# Mutating a minibinder against a Fervidicoccus exonuclease

The target is an exonuclease from the archaeon Fervidicoccus, or possibly one domain of it.

Target sequence: MKVVIGLHDVSSTSRLTDFLRTLFAFDIRVDLVVLSRVTGAAAQYGLPEASKLLFKRGVSFLILQDIGDYREIFSNYKIIQYSASKGRPISKMREIGMEPERENVLLLFSGSDAGFTSGEIIEGAVVIRLPEAPRELPPESALSLVLHMLSEKGE

Starting 64-residue minibinder: MTKEEVEKLFEKVEELIPDASDLEKRILEFLRRHSEKYPKALEVLEQIVKNDIKSIKGVINAMV

The two are predicted to dock like this:
Amino acid sequence: MKVVIGLHDVSSTSRLTDFLRTLFAFDIRVDLVVLSRVTGAAAQYGLPEASKLLFKRGVSFLILQDIGDYREIFSNYKIIQYSASKGRPISKMREIGMEPERENVLLLFSGSDAGFTSGEIIEGAVVIRLPEAPRELPPESALSLVLHMLSEKGE
Amino acid sequence: MTKEEVEKLFEKVEELIPDASDLEKRILEFLRRHSEKYPKALEVLEQIVKNDIKSIKGVINAMV
């Protein structure tokens, strides 16, 4: 199984770096990190720091301009997006038919406080949320919860 | 770069790195189709070909 982690629409340096530090706090093999619509301070100051963090972990990264670019590259992946407002409430990954060792997966999070807009929902993606979190989470928090659900121990 | 020049560049990259992974091949095909959006990636690919580099990691990490 290949695991790709995506962060879309980030303009804050600290949000970008906290997301990556959170990712690397988990014992998970990540095959690629994708960053899209990286703007402002995140682009100018965050990307150099992100590059250092990713290089230290031996993880490659890809920068995309737009949400629409994900479907073409990841057409044979299961794409999962976190959205409190648009997501289906789930507590376990098997509720969306996720088979960890059988599928390549892209886990995609919004760096925007408002979360994903309707136009940012990728065709064919499964959109999820945590039932206990009715409002949008910071992306690093949503990441933590999704990674916990991926753990067989955390069912 | 002209469209013909872009196509020749990607042909050379494919010859240079025949063992690219499925994900790497998808990224390269995406860049070939959308090369006008990612001019820095094309610059790195040109350097990869010029310097006979056997990896596209520089392209992936340099699309900034």
């Amino acid at each position: 199984m290949k695991v790709v982690i995506g962060l879309h629409d980030v303009s804050s340096t600290s949000r970008l770096t906290d997301f990556l530090r959170t990712l690397f706090a988990f014992d998970i093999r990540v095959d690629l990190v994708v960053l899209s619509r990286v703007t402002g301070a995140a682009a100018q100051y965050g990307l150099p720091e992100a590059s250092k963090l990713l290089f230290k972990r031996g993880v490659s990264f890809l920068i995309l301009q737009d949400i629409g670019d994900y479907r073409e590259i990841f057409s044979n992946y299961k794409i999962i997006q976190y959205s409190a407002s648009k997501g289906r409430p789930i507590s376990k990954m098997r509720e969306i038919g996720m088979e960890p060792e059988r599928e390549n997966v892209l886990l995609l999070f919004s760096g925007s406080d408002a979360g994903f807009t309707s136009g940012e929902i990728i065709e064919g993606a499964v959109v999820i949320r945590l039932p206990e979190a009715p409002r949008e989470l910071p992306p690093e928090s949503a990441l933590s919860l999704v990674l916990h659900m991926l753990s067989e121990k955390g069912e | 770069m002209t469209k013909e020049e872009v196509e020749k560049l990607f042909e050379k990259v494919e010859e240079l790195i025949p063992d690219a992974s499925d994900l790497e091949k998808r990224i390269l095909e995406f860049l070939r189709r959308h090369s006008e959006k990612y001019p820095k990636a094309l610059e790195v690919l040109e350097q990869i070909v010029k310097n006979d580099i056997k990896s596209i990691k520089g392209v992936i990490n340099a699309m900034v």

The target's site combines hydrophobic strand residues (Leu32 and Phe61 through Leu64) with a helix bearing Asp69, Glu72 and Ile73, flanked by loops. The binder meets it with its second and fourth helices and nearby loops.

Every structure and outcome here is a computational prediction, and none comes from an assay. Each design is built from and compared with the parent sequence, the best one so far.

## F30M/N61L

F30M/N61L underperforms in silico. In the binder's second helix, Met30 keeps phenylalanine's contacts with target Asp69, Glu72 and Ile73 but misses Leu64. In the fourth helix, Leu61 still rests on target Phe61, without asparagine's hydrogen bond to its backbone. Either loss could matter.

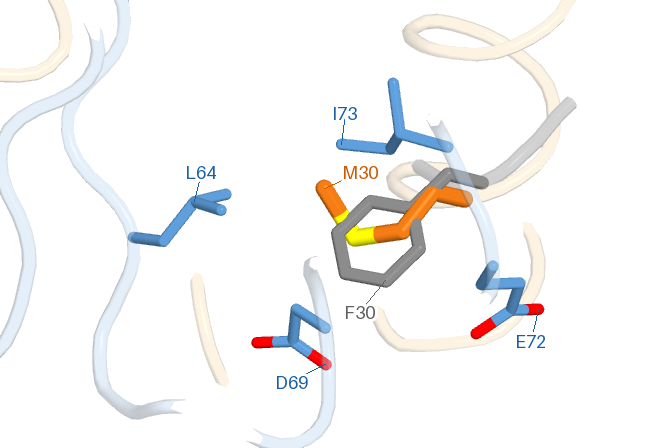
F30M beside target Leu64, Asp69, Glu72 and Ile73, with the old side chain gray, the new one orange and target residues blue. Dashes in these pictures mark polar contacts in a single prediction; the text goes by what most predictions agree on, which may be fewer bonds.

## R26Y/R33E/H34Q

Predicted affinity decreases with R26Y/R33E/H34Q, and no reliable pose emerges. In the parent, binder Arg26 hydrogen-bonds to target Ser75 and Asn76, while Arg33 and His34 engage target Glu72. Turning Arg33's salt bridge into a pair of negative charges may contribute.

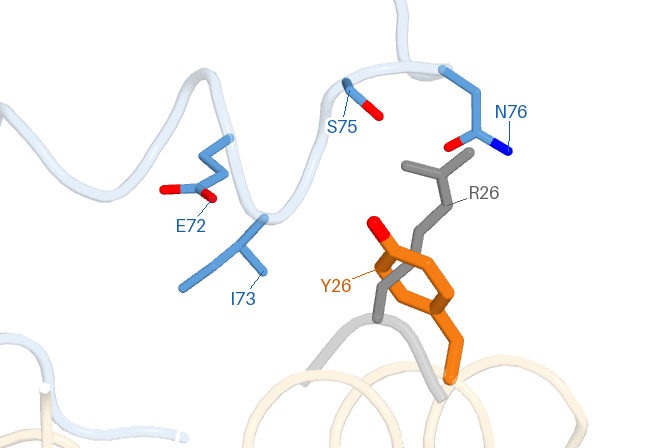
R26Y with target Glu72, Ile73, Ser75 and Asn76.

## R26D/N61W

R26D/N61W leaves predicted affinity about the same. Both original residues' hydrogen bonds disappear: binder Asp26 only grazes target Ile73, and Trp61 brushes target Phe61 and Ile63. The pose shifts, and new contacts, including binder Ile27 against target Leu32, may compensate.

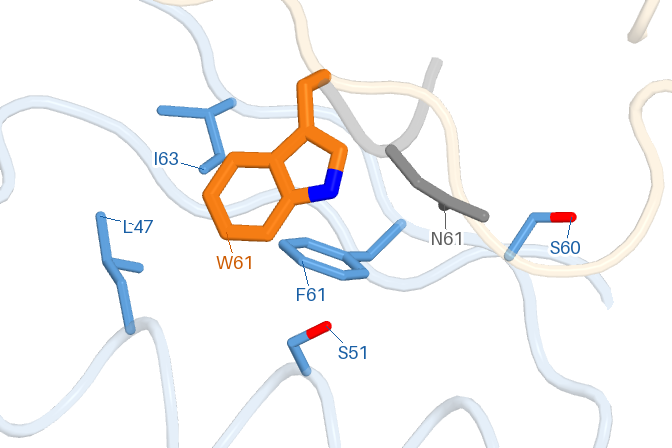
N61W with target Leu47, Ser51, Ser60, Phe61 and Ile63.

## L23T/R26I/K37R

With L23T/R26I/K37R, predicted affinity is far lower. The binder cannot be placed confidently, so explanations are tentative. Its Leu23 lay against target Leu32 and Phe74, a greasy patch that small, polar threonine may cover poorly. The other mutations alter residues that bonded to the target's loops.

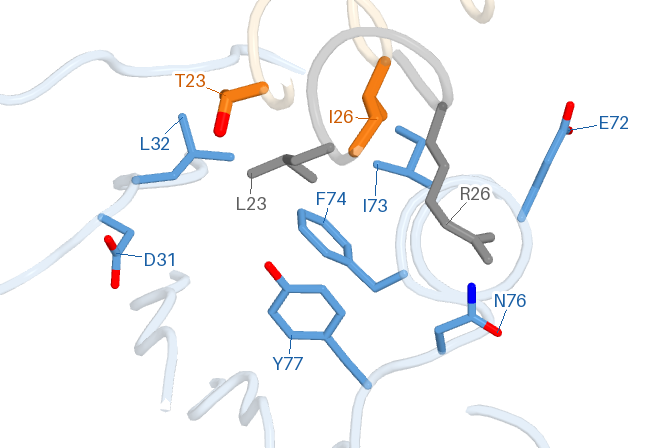
L23T and R26I with target Asp31, Leu32, Glu72, Ile73, Phe74, Asn76 and Tyr77.

## R26K/R33Y/Y38E

R26K/R33Y/Y38E underperforms badly in silico, with no dependable pose. In the parent, binder loop residue Tyr38 lies against target Leu64 and hydrogen-bonds to Asp69 and the Gln65 backbone. Glutamate could repel that aspartate, though both replaced arginines also made polar contacts.

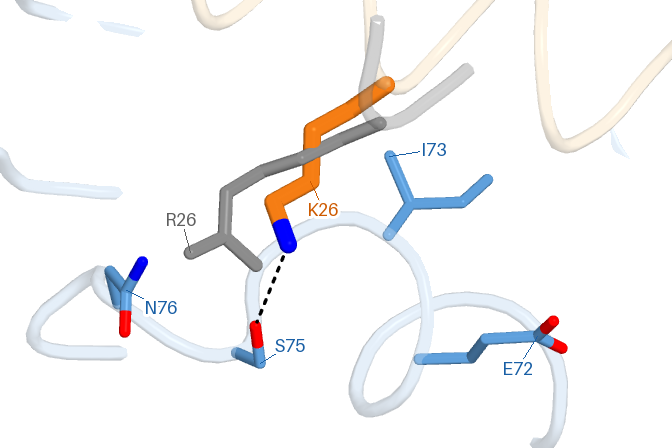
R26K with target Glu72, Ile73, Ser75 and Asn76.

## R33S/I60E

Predicted affinity is lower for R33S/I60E, whose placement is also uncertain. Serine cannot form binder Arg33's salt bridge. Glutamate puts a charge where binder Ile60 met target Phe61 and Leu62, plausibly a costly place to bury one.

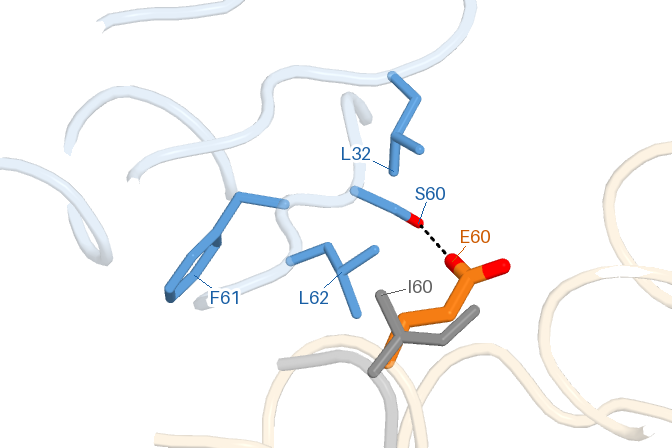
I60E with target Leu32, Ser60, Phe61 and Leu62.

## F30Y/I60L/N61A

F30Y/I60L/N61A decreases predicted affinity. Binder Tyr30 gains a hydrogen bond to target Asp69 but loses Leu64, while binder Tyr38 gives up its hydrogen bonds, so the tyrosines may compete. On the fourth helix, Leu60 only skims the target strand, and Ala61 cannot bond to its backbone as asparagine did.

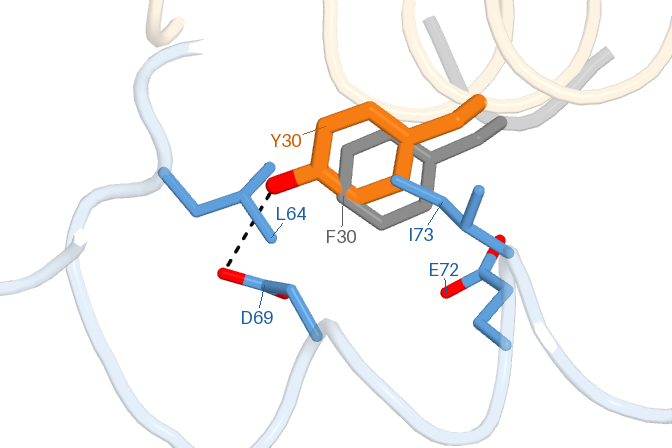
F30Y with target Leu64, Asp69, Glu72 and Ile73.

## R26P/N61D

R26P/N61D performs about as well as the parent in silico. Binder Pro26 trades arginine's hydrogen bonds for contact with target Ile73, and Asp61 lightly touches target Ser60 and Phe61. As with R26D/N61W, the original bonds at these positions appear dispensable.

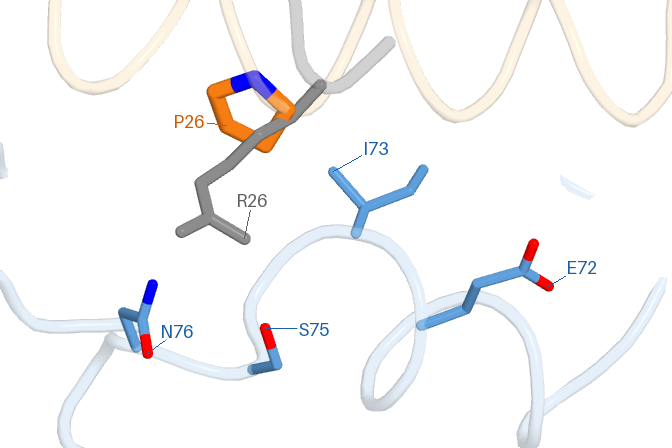
R26P with target Glu72, Ile73, Ser75 and Asn76.

## K37R/Y38F/N61E

Predicted affinity holds roughly steady with K37R/Y38F/N61E. Binder Arg37 preserves lysine's salt bridge to target Asp69 and bonds to Gln65. Binder Phe38 loses tyrosine's hydrogen bonds and most of its packing, while Glu61 stays against target Phe61. The retained positive charge may help this region tolerate the losses.

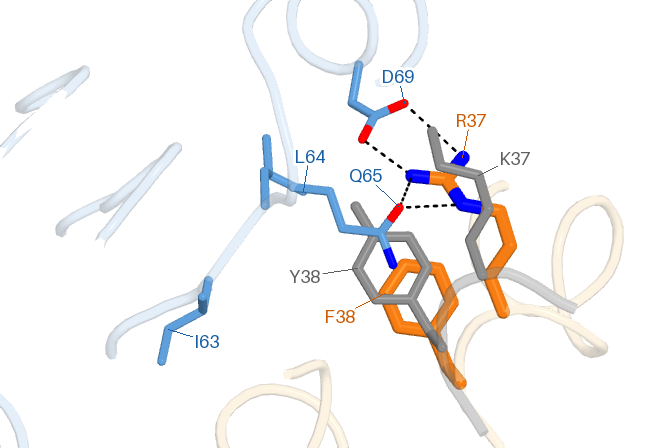
K37R and Y38F with target Ile63, Leu64, Gln65 and Asp69.

## H34N/M63Y

H34N/M63Y outperforms the parent in silico and becomes the new parent sequence. Binder Asn34 keeps histidine's hydrogen bond to target Glu72. Near the binder's C terminus, Tyr63 makes no lasting contact, whereas methionine touched target Leu62.

The gain may be indirect: binder Lys37 adds a salt bridge to target Asp66, and binder Asn61 forms a backbone-to-backbone hydrogen bond with target Phe61.

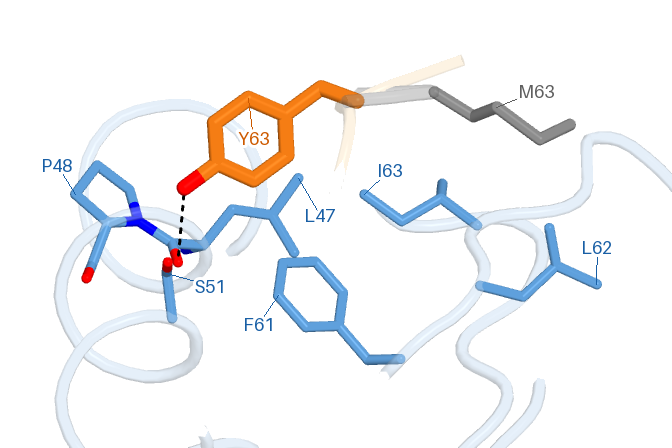
M63Y with target Leu47, Pro48, Ser51, Phe61, Leu62 and Ile63.

## I53E/G58P

I53E/G58P makes little difference to predicted affinity. Binder position 53 is in a loop and 58 is in the fourth helix. Neither holds a steady target contact before or after, which fits the result.

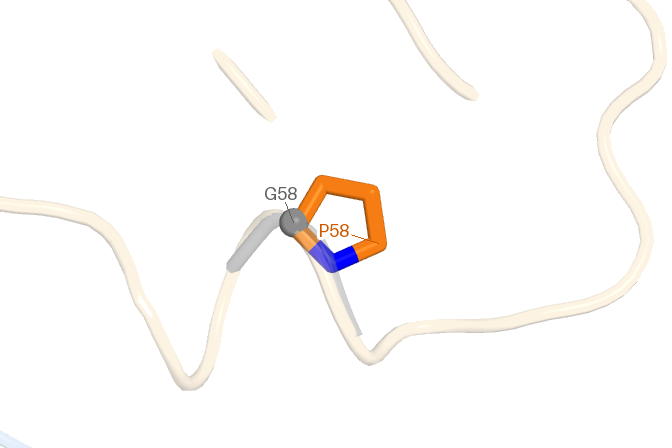
G58P, with no target residue close enough to draw.

## R33N/A41H/D52G

Predicted affinity increases with R33N/A41H/D52G, which is carried forward as the parent sequence. Binder Asn33 merely brushes target Glu72, giving up the salt bridge. In the binder's third helix, His41 just reaches target Leu62 and Ile63, where alanine had no steady contact. Loop position 52 remains off the interface.

These contacts do not explain the gain, but they suggest that the salt bridge is optional.

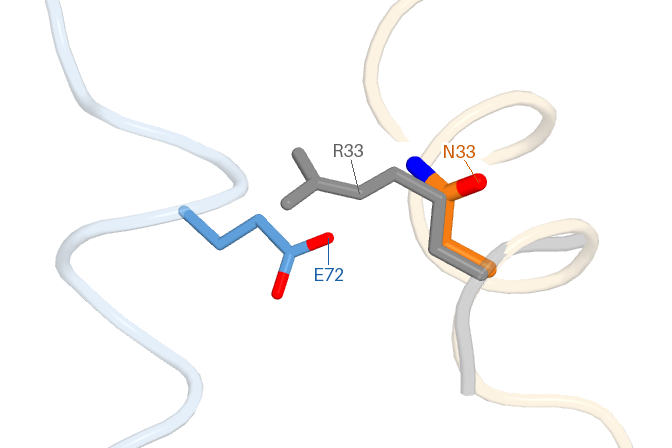
R33N with target Glu72.

## R26L/F30Y/I60L

Predicted affinity is much lower with R26L/F30Y/I60L. Binder Leu26 loses arginine's hydrogen bonds, Tyr30 again gains target Asp69's hydrogen bond while losing Leu64, and Leu60 moves from target Leu62 to Ser60. Since position 26 has tolerated change before, the lost hydrophobic packing is the likelier cause.

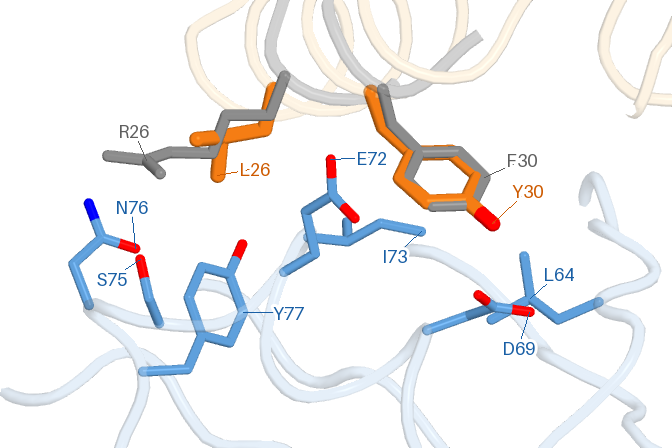
F30Y and R26L with target Leu64, Asp69, Glu72, Ile73, Ser75, Asn76 and Tyr77.

## L23I/N34H/N61A

L23I/N34H/N61A sharply decreases predicted affinity. Binder Ile23 contacts target Phe74 and Tyr77 instead of Leu32. The restored His34 still bonds to target Glu72, but Ala61 loses asparagine's bond to the target strand. Binder Phe30 also slips off target Leu64, hinting that the second helix sits less well.

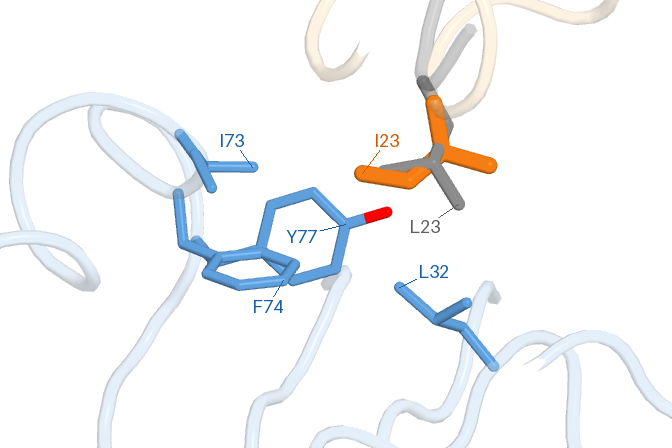
L23I with target Leu32, Ile73, Phe74 and Tyr77.

## F30M/K57E/Y63F

F30M/K57E/Y63F underperforms the parent in silico. Binder Met30 once more misses target Leu64, and position 57 stays marginal. In this parent, binder Tyr63 has settled against target Leu47, Ser51 and Phe61, but phenylalanine keeps only Leu47. Reduced packing at 30 or 63 could account for the drop.

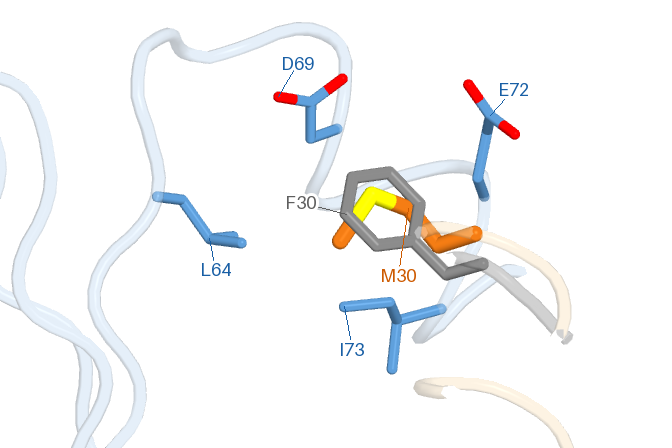
F30M with target Leu64, Asp69, Glu72 and Ile73.

## N33H/K37L/Y38F

For N33H/K37L/Y38F, predicted affinity is far lower. Binder His33 loses asparagine's faint contact, Leu37 cannot form lysine's salt bridge to target Asp69, and Phe38 lacks the hydroxyl that bonded there. Y38F was tolerated alongside Arg37, so losing the charge as well may be what hurts.

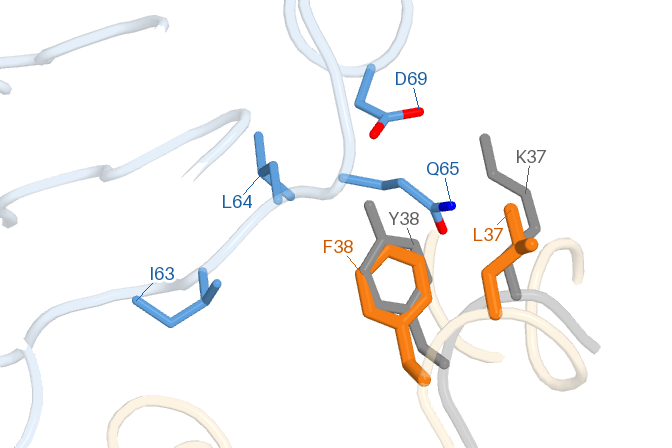
Y38F and K37L with target Ile63, Leu64, Gln65 and Asp69.

## L23M/I27T/F30M

L23M/I27T/F30M underperforms by a wide margin in silico and yields no trustworthy pose. The parent's Leu23, Ile27 and Phe30 form a hydrophobic stripe against target Leu32, Leu62 and Leu64. Flexible methionines and a polar threonine may fit that surface poorly.

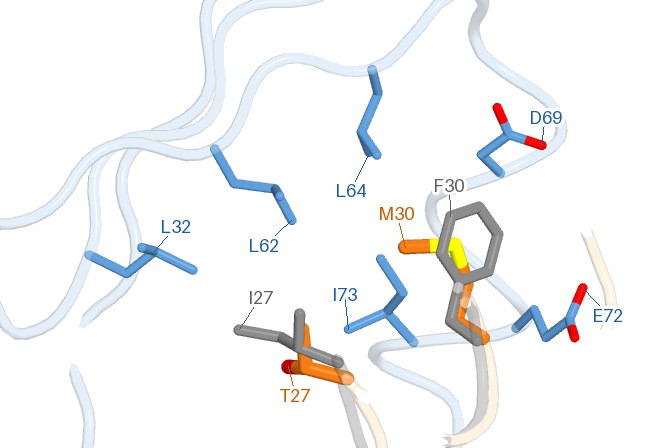
F30M and I27T, laid onto the parent's pose, with target Leu32, Leu62, Leu64, Asp69, Glu72 and Ile73.

## What this target wants

The best design carries R33N/H34N/A41H/D52G/M63Y. Its predicted affinity is far higher than the starting binder's, and its interface is modelled with confidence.

Final sequence: MTKEEVEKLFEKVEELIPDASDLEKRILEFLRNNSEKYPKHLEVLEQIVKNGIKSIKGVINAYV

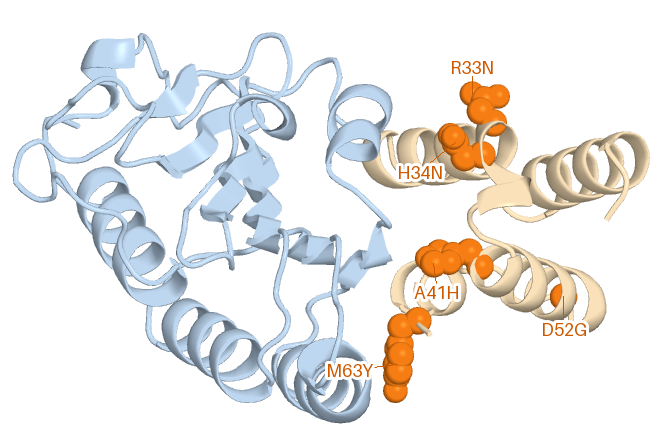
The final complex, with the target pale blue, the binder pale orange and side chains that differ from the start as orange spheres.

Because mutations came in groups, individual preferences are inferences. The predictions favor keeping the binder's hydrophobic contacts: Leu23 on target Leu32, Ile27 and Ile60 on target Leu62, and Phe30 across target Leu64 and Ile73. Every design that replaced one of these underperformed in silico, even with a similar side chain.

Around that core, they favor a positive residue at binder position 37 for target Asp69 and a hydrogen-bond donor such as Asn34 for target Glu72. The best design also keeps Tyr38 by target Gln65 and lays Tyr63 against target Leu47, Ser51 and Phe61. Binder positions 26 and 61 accept some very different residues, and 33 does not need a charge.

The predictions argue against acidic residues at binder positions 33, 38 and 60, against losing the charge at 37 together with the hydroxyl at 38, and against trading Phe30's packing for an extra hydrogen bond.